Biochemist: The target is the bacterial addiction module toxin RelE.

Its sequence: MSWGEVELESEVDEWFDTLDQEDRETAAFHVDLLAERGVLLGEPYTRQLRGKLRDLRLHLHREVVRITCWVAPCRRIILLTAFHEQRMHESAEIERAWRAMQRCIVEAHTADEE

The starting minibinder: MKYEKELKEGKKELKKIVKSKFKKDPDLREFLLRKVDEAKDLRDLLRVVRAEVNLAGGNSPEAKKLKKRIEKLLA

Predicted structure:
């Protein structure tokens, strides 16, 4: 029985499409794990970045990718952005993910008005 | 079933790895052991091996060897 559901923002969905078969299967399995256990997996599986913003690390065959996420109401795990751990300027990636989370929160409030 | 012996041996091997690597996280250990049991063929098992390597932070040399062995069989 699953804990909740995972939703992919377009950036993460598009990132999945860039992966070869091995890496895509690795990432998909991890998404299934998140849905079954929720984001409260401890280190080293997920980390809190800022407030509700978290990330997870995927150890793919040639690289490590960080996928940012947050838990929205009704046990929805929203995957926001994806970036390579070996990139410089990780602070900018965290800030970008923070803004993506804030937009997601604002969009949910306006959607509720309908 | 093609590769029935290799599947059975691979499951035993991966279960030992999971039990060793995730001693301090029994919920994750139990989840992974269930996924190993559910594997119907070598391709299913390969997905679980890849997940173990990822969850161990790339620090699972026995699982990497098992991964390569299965990949050769499926090539």
């Amino acid at each position: 029985m699953s804990w909740g559901e995972v939703e992919l923002e377009s950036e993460v969905d598009e990132w999945f499409d860039t992966l070869d078969q091995e890496d895509r299967e690795t990432a998909a399995f991890h998404v299934d794990l998140l849905a079954e256990r929720g984001v409260l997996l401890g280190e080293p599986y997920t980390r809190q970045l800022r407030g509700k913003l978290r990330d997870l690390r995927l150890h793919l065959h040639r690289e490590v990718v960080r996928i940012t996420c947050w838990v929205a109401p009704c046990r929805r795990i929203i995957l926001l952005t994806a970036f390579h751990e070996q990139r410089m300027h990780e602070s900018a990636e965290i800030e970008r993910a923070w803004r993506a989370m804030q937009r997601c929160i604002v969009e949910a409030h306006t959607a509720d008005e309908e | 079933m093609k590769y029935e012996k290799e599947l059975k041996e691979g499951k035993k091997e991966l279960k030992k790895i999971v039990k060793s690597k995730f001693k301090k996280d029994p919920d994750l250990r139990e989840f992974l052991l269930r996924k190993v049991d559910e594997a119907k063929d070598l391709r299913d098992l390969l997905r679980v091996v890849r997940a173990e390597v990822n969850l161990a932070g790339g620090n699972s040399p026995e699982a990497k060897k098992l991964k390569k062995r299965i990949e050769k069989l499926l090539a």

Structural biologist: All the structures and changes in binding here are predictions, not measurements.

Biochemist: What does R47A, in the binder's third helix, do?

Structural biologist: It is predicted to impair binding. Arg47 only grazes the target's Glu25 and Phe29, and the alanine variant cannot be placed reliably. Even that light contact may need a longer side chain.

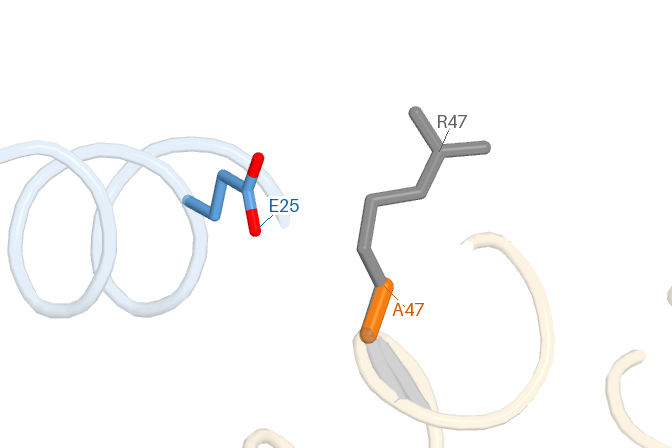
R47A laid onto the earlier pose near target Glu25, with the old side chain gray, the new one orange and the target blue. Throughout, dashed lines are the polar contacts of just the one model drawn; some don't hold up in repeat predictions, and the text doesn't count them.

Biochemist: And N54V, farther along that helix?

Structural biologist: The calculation strongly disfavors it. Asn54 rests against the target's Thr26, Leu58 and His59, hydrogen-bonding to its His30 and the His59 backbone. The variant has no trustworthy pose, but valine's side chain cannot make either bond, a likely reason for the loss.

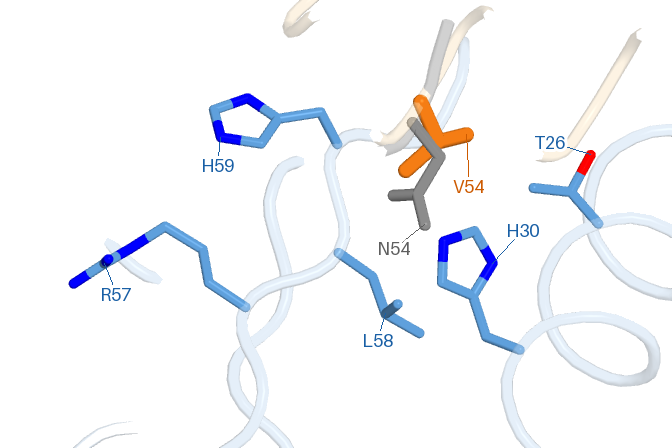
N54V with target Thr26, His30, Leu58 and His59.

Biochemist: What about G58A, in the following loop?

Structural biologist: It is disfavored by the calculation. Gly58 just brushes the target's His59, and the variant's placement is uncertain, so contacts offer little explanation. Perhaps the loop needs glycine's backbone freedom.

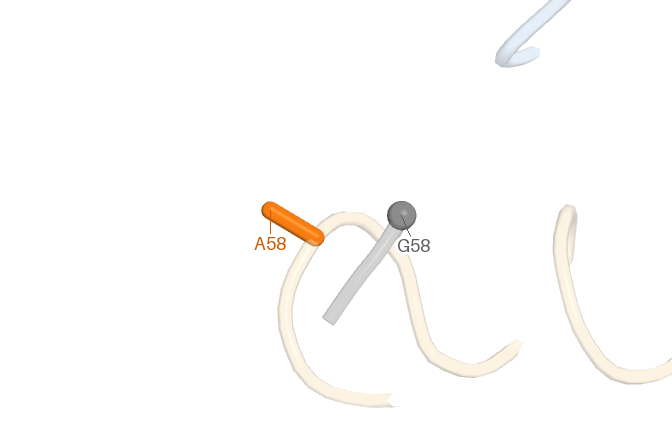
G58A laid onto the earlier pose, with no target residue close enough to draw.

Biochemist: How does L55T fare, back in the third helix?

Structural biologist: This edit is predicted to impair binding. Leu55 lies against the target's Leu33 and Tyr45. No dependable pose emerges with threonine, which is probably too short and polar for that hydrophobic patch.

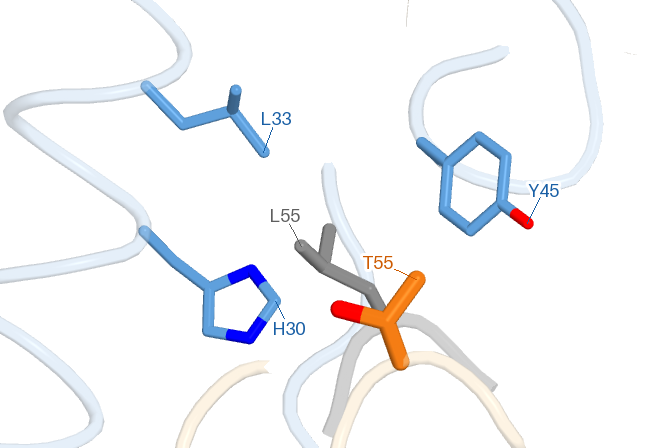
L55T with target His30, Leu33 and Tyr45.

Biochemist: And the loop edit G57Y?

Structural biologist: The calculation disfavors it, so the starting design remains the baseline. Gly57 sits at the edge of contact with the target's His59. A large ring might crowd the site or distort the loop, though the variant's pose is too uncertain to tell.

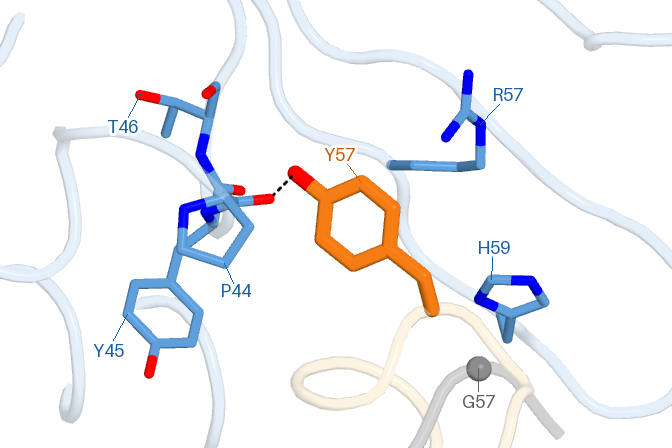
G57Y with target Pro44, Tyr45, Arg57 and His59.

Biochemist: What happens with L28V, in the second helix?

Structural biologist: It is predicted to improve binding greatly and becomes the baseline. Leu28 touches the target's Leu33 and Tyr45, while valine keeps only Tyr45. The binder's Asp27 gains a salt bridge to target Arg37 and contact with target Val39, and the binder's Gly57 gains a backbone hydrogen bond to target His59, although binder Asn54 loses target Leu58. The smaller side chain may let its neighbors settle closer.

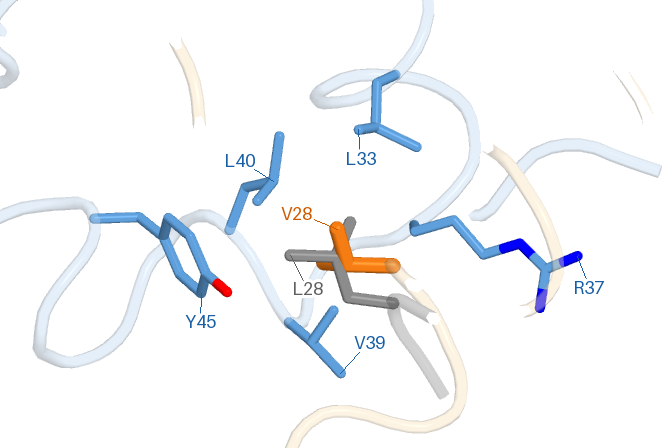
L28V with target Leu33, Arg37, Val39 and Tyr45.

Biochemist: With Val28 carried forward, what does R50K do in the third helix?

Structural biologist: It is disfavored by the calculation. Arg50 forms salt bridges with the target's Glu22 and Glu25. Lysine keeps the first and touches target Thr26, while several contacts shift elsewhere. The charge is unchanged, so arginine's reach and broad tip may be what matters.

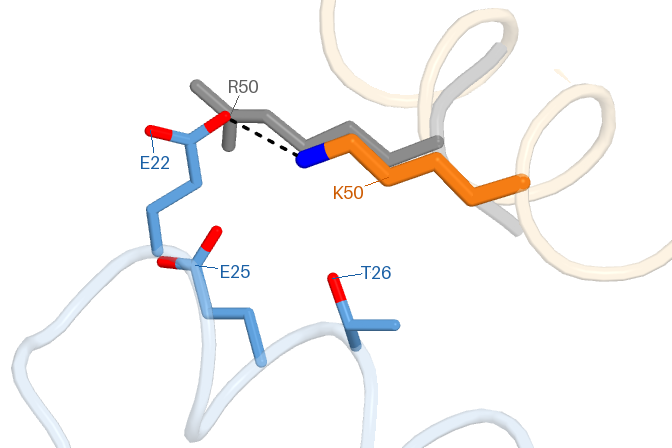
R50K with target Glu22, Glu25 and Thr26.

Biochemist: And F22V, in the first helix?

Structural biologist: That is predicted to impair binding severely. The binder's Phe22 only skims target Tyr45, and valine makes no lasting contact. The bond from binder Gly57 to target His59 also goes. These changes hardly explain so large an effect; the ring may support the binder's own fold.

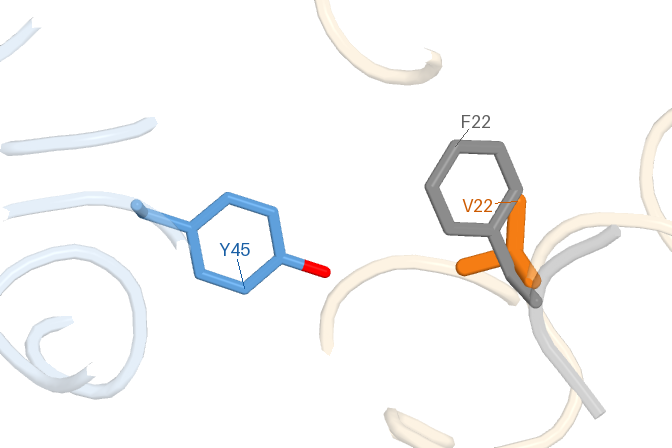
F22V with target Tyr45.

Biochemist: What comes of L32E, in the second helix?

Structural biologist: The calculation disfavors it heavily. The binder's Leu32 leans on target Phe29, and the glutamate variant finds no convincing pose. Burying a charge beside that ring is probably costly.

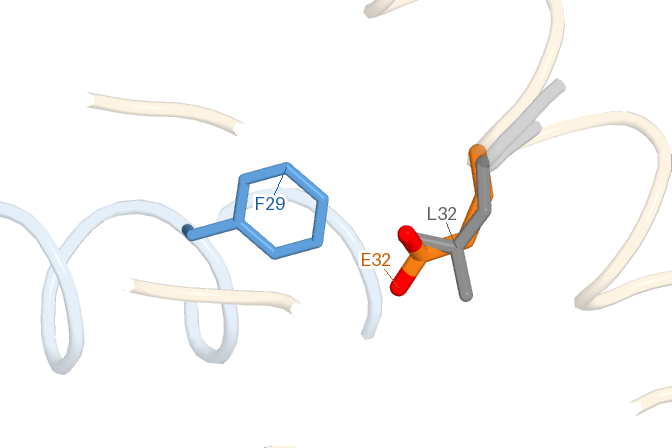
L32E with target Phe29.

Biochemist: How about D25W, in the loop before that helix?

Structural biologist: Predicted binding is about the same, and the baseline stays. The binder's Asp25 touches and hydrogen-bonds to target Tyr45. Tryptophan gives up the bond but lies against both Pro44 and Tyr45 of the target, so added packing may offset the loss.

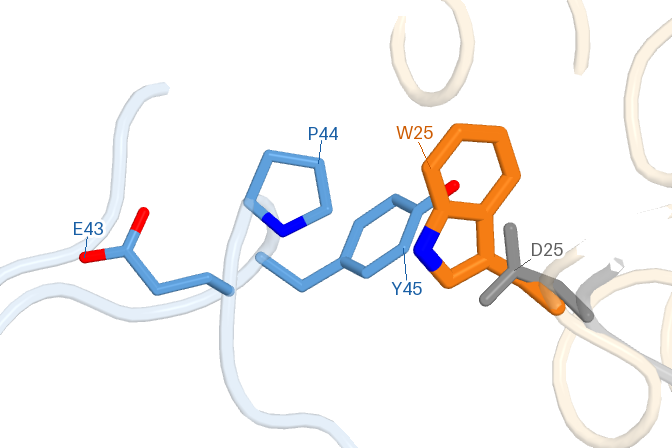
D25W with target Glu43, Pro44 and Tyr45.

Biochemist: What does the round with N54S show?

Structural biologist: Serine is favored by the calculation and joins Val28 in the baseline. Like asparagine, it hydrogen-bonds to the target's His30 and His59 backbone, but its packing moves from target Thr26 to His30. The binder's Leu55 now reaches that histidine too, and its Phe31 gains target Asp32, though some contacts elsewhere lapse. A smaller polar group seems to make the same bonds with a closer fit.

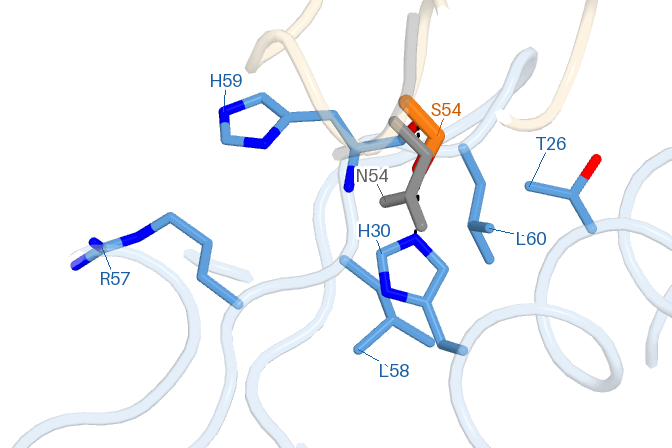
N54S with target Thr26, His30 and His59.

Biochemist: And R50K on this new baseline?

Structural biologist: Again it is predicted to impair binding. Lysine holds on to target Glu22 but lacks arginine's bridge to target Glu25, and binder Ser54 stops packing against target His30. The preference for arginine holds in both backgrounds.

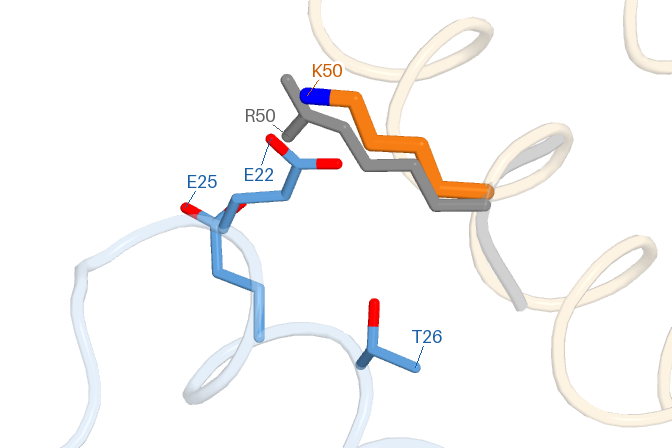
R50K with target Glu22, Glu25 and Thr26.

Biochemist: What about R47N, a helical turn earlier?

Structural biologist: The calculation sees little difference, so arginine stays. In this baseline Arg47 touches target Glu25 and forms a salt bridge with it; asparagine rests on the target's Glu25 and Phe29. The binder's Arg50 also loses its bridge to Glu25, while binder Lys35 gains one to target Asp32.

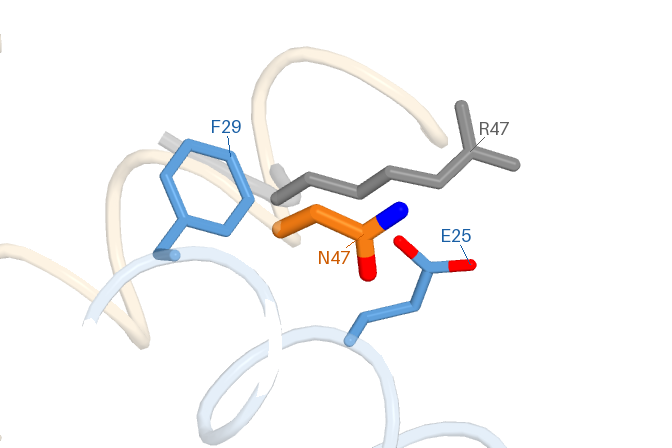
R47N with target Glu25 and Phe29.

Biochemist: And reversing the charge, with R47D?

Structural biologist: Predicted binding hardly moves, and the edit is not kept. Aspartate contacts the target's Glu25 and Phe29 despite sharing the glutamate's charge, and binder Arg50 again loses that bridge. Given alanine's result on the starting design, position 47 may need some packing more than a particular charge. It also suggests that the lost Glu25 bridge cannot alone explain R50K.

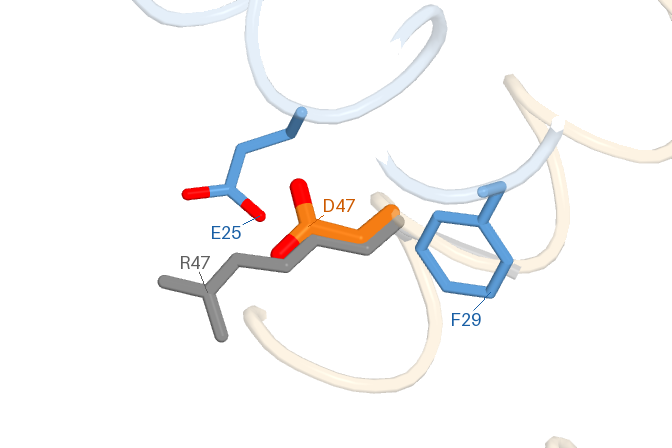
R47D with target Glu25 and Phe29.

Biochemist: What does K67Y do, in the fourth helix?

Structural biologist: It comes out roughly neutral in the calculation, leaving the baseline as it is. Lys67 is only marginally in contact with the target's Glu22 and His61. Tyrosine hydrogen-bonds to Glu22, and binder Glu71 no longer sits near that like charge, yet neither brings a net gain.

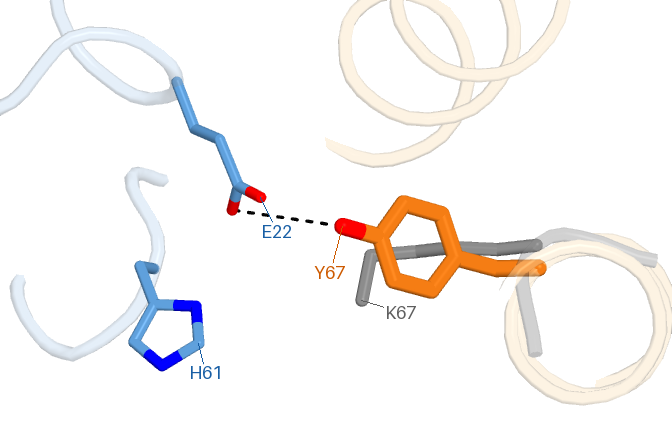
K67Y with target Glu22 and His61.

Biochemist: How does S54L fare?

Structural biologist: It is strongly disfavored by the calculation. Leucine cannot supply serine's hydrogen bonds to the target's His30 and His59, and the variant has no reliable pose. Together with valine, this points to a site that needs a compact polar side chain.

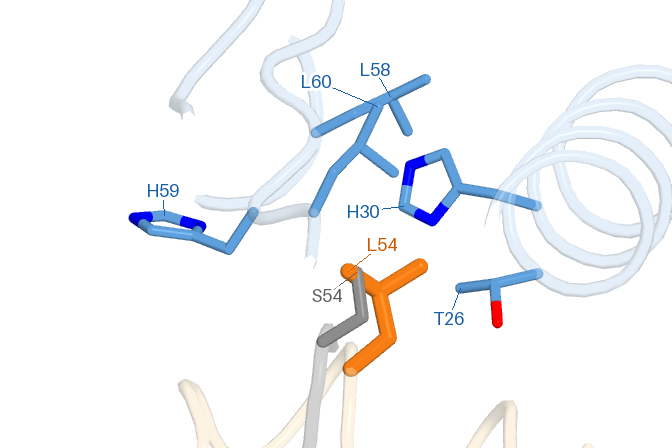
S54L with target Thr26, His30 and His59.

Biochemist: And next door, L55N?

Structural biologist: That is predicted to impair binding sharply. Leu55 spans the target's His30, Leu33 and Tyr45, whereas asparagine retains only Tyr45. The binder's Asp25 also loses its hold on that tyrosine. As with threonine, a polar group appears to be a poor cover for this patch.

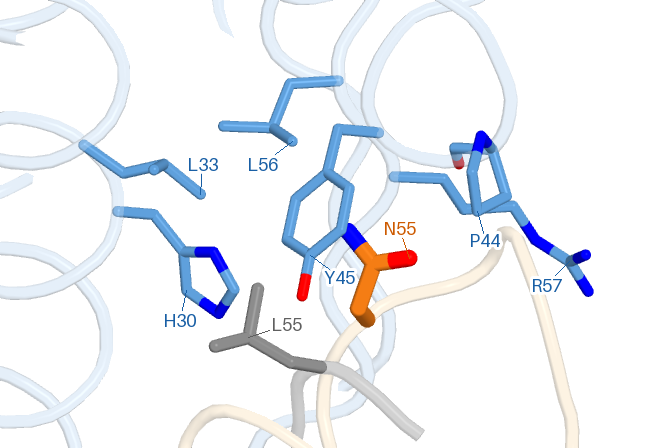
L55N with target His30, Leu33 and Tyr45.

Biochemist: What about F31L, in the second helix?

Structural biologist: The calculation disfavors it by a wide margin. Phe31 stretches across Phe29, Asp32, Leu33 and Glu36 on the target's helix, and leucine reaches only Leu33. Being hydrophobic seems insufficient here without the ring's breadth.

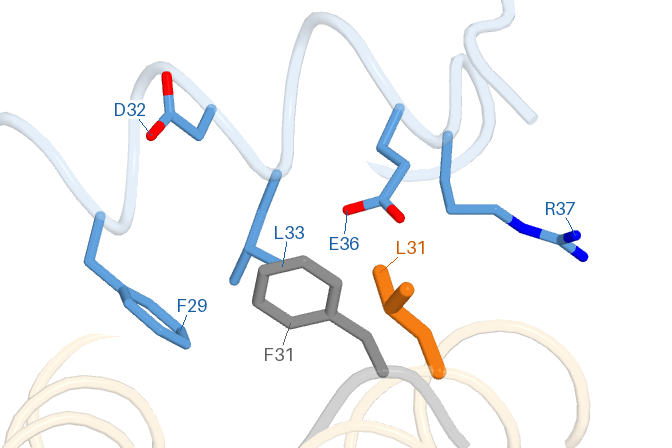
F31L with target Phe29, Asp32, Leu33 and Glu36.

Biochemist: And V48Y, in the third helix?

Structural biologist: Predicted binding is essentially unchanged, so valine stays. Either side chain meets target Phe29. With tyrosine, the binder's Leu32 and Leu55 also reach that ring, but Leu55 loses target Leu33 and binder Arg47 loses its salt bridge. The gains and losses may cancel.

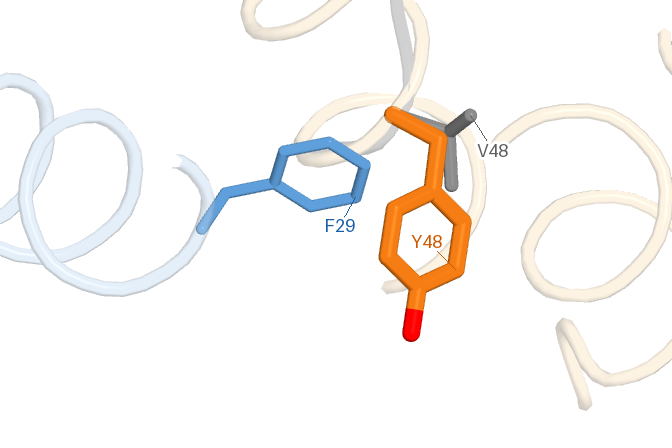
V48Y with target Phe29.

Biochemist: Which design comes out best overall?

Structural biologist: The one carrying L28V and N54S, which is predicted to bind far better than the start.

Its sequence: MKYEKELKEGKKELKKIVKSKFKKDPDVREFLLRKVDEAKDLRDLLRVVRAEVSLAGGNSPEAKKLKKRIEKLLA

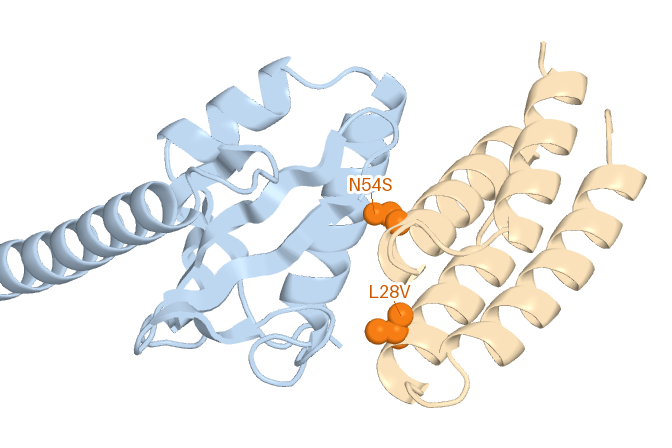
The final complex, with the target pale blue, the binder pale orange and the side chains changed by L28V and N54S as orange spheres.

Biochemist: So what does this target want from a binder?

Structural biologist: The predictions favor hydrophobic cover for the target's Phe29, Leu33 and Tyr45. On the binder, that means a broad ring at 31, leucine at 55 and the smaller valine rather than leucine at 28. Beside that patch, they favor a small hydrogen-bonding side chain at 54, with serine the best tried, facing the target's His30 and His59 backbone. Arginine is preferred at binder position 50, near the target's Glu22 and Glu25, and binder Asp27 pairs with target Arg37, though no edit tests that pair alone.

They also favor keeping the binder's Phe22, Gly57 and Gly58, despite their sparse contacts. Binder positions 25, 47, 48 and 67 accept some change without predicted gain. The things to avoid are a hydrophobic side chain at 54, a polar one at 55, a negative charge at 32, and trimming Phe31 to leucine or Arg47 to alanine.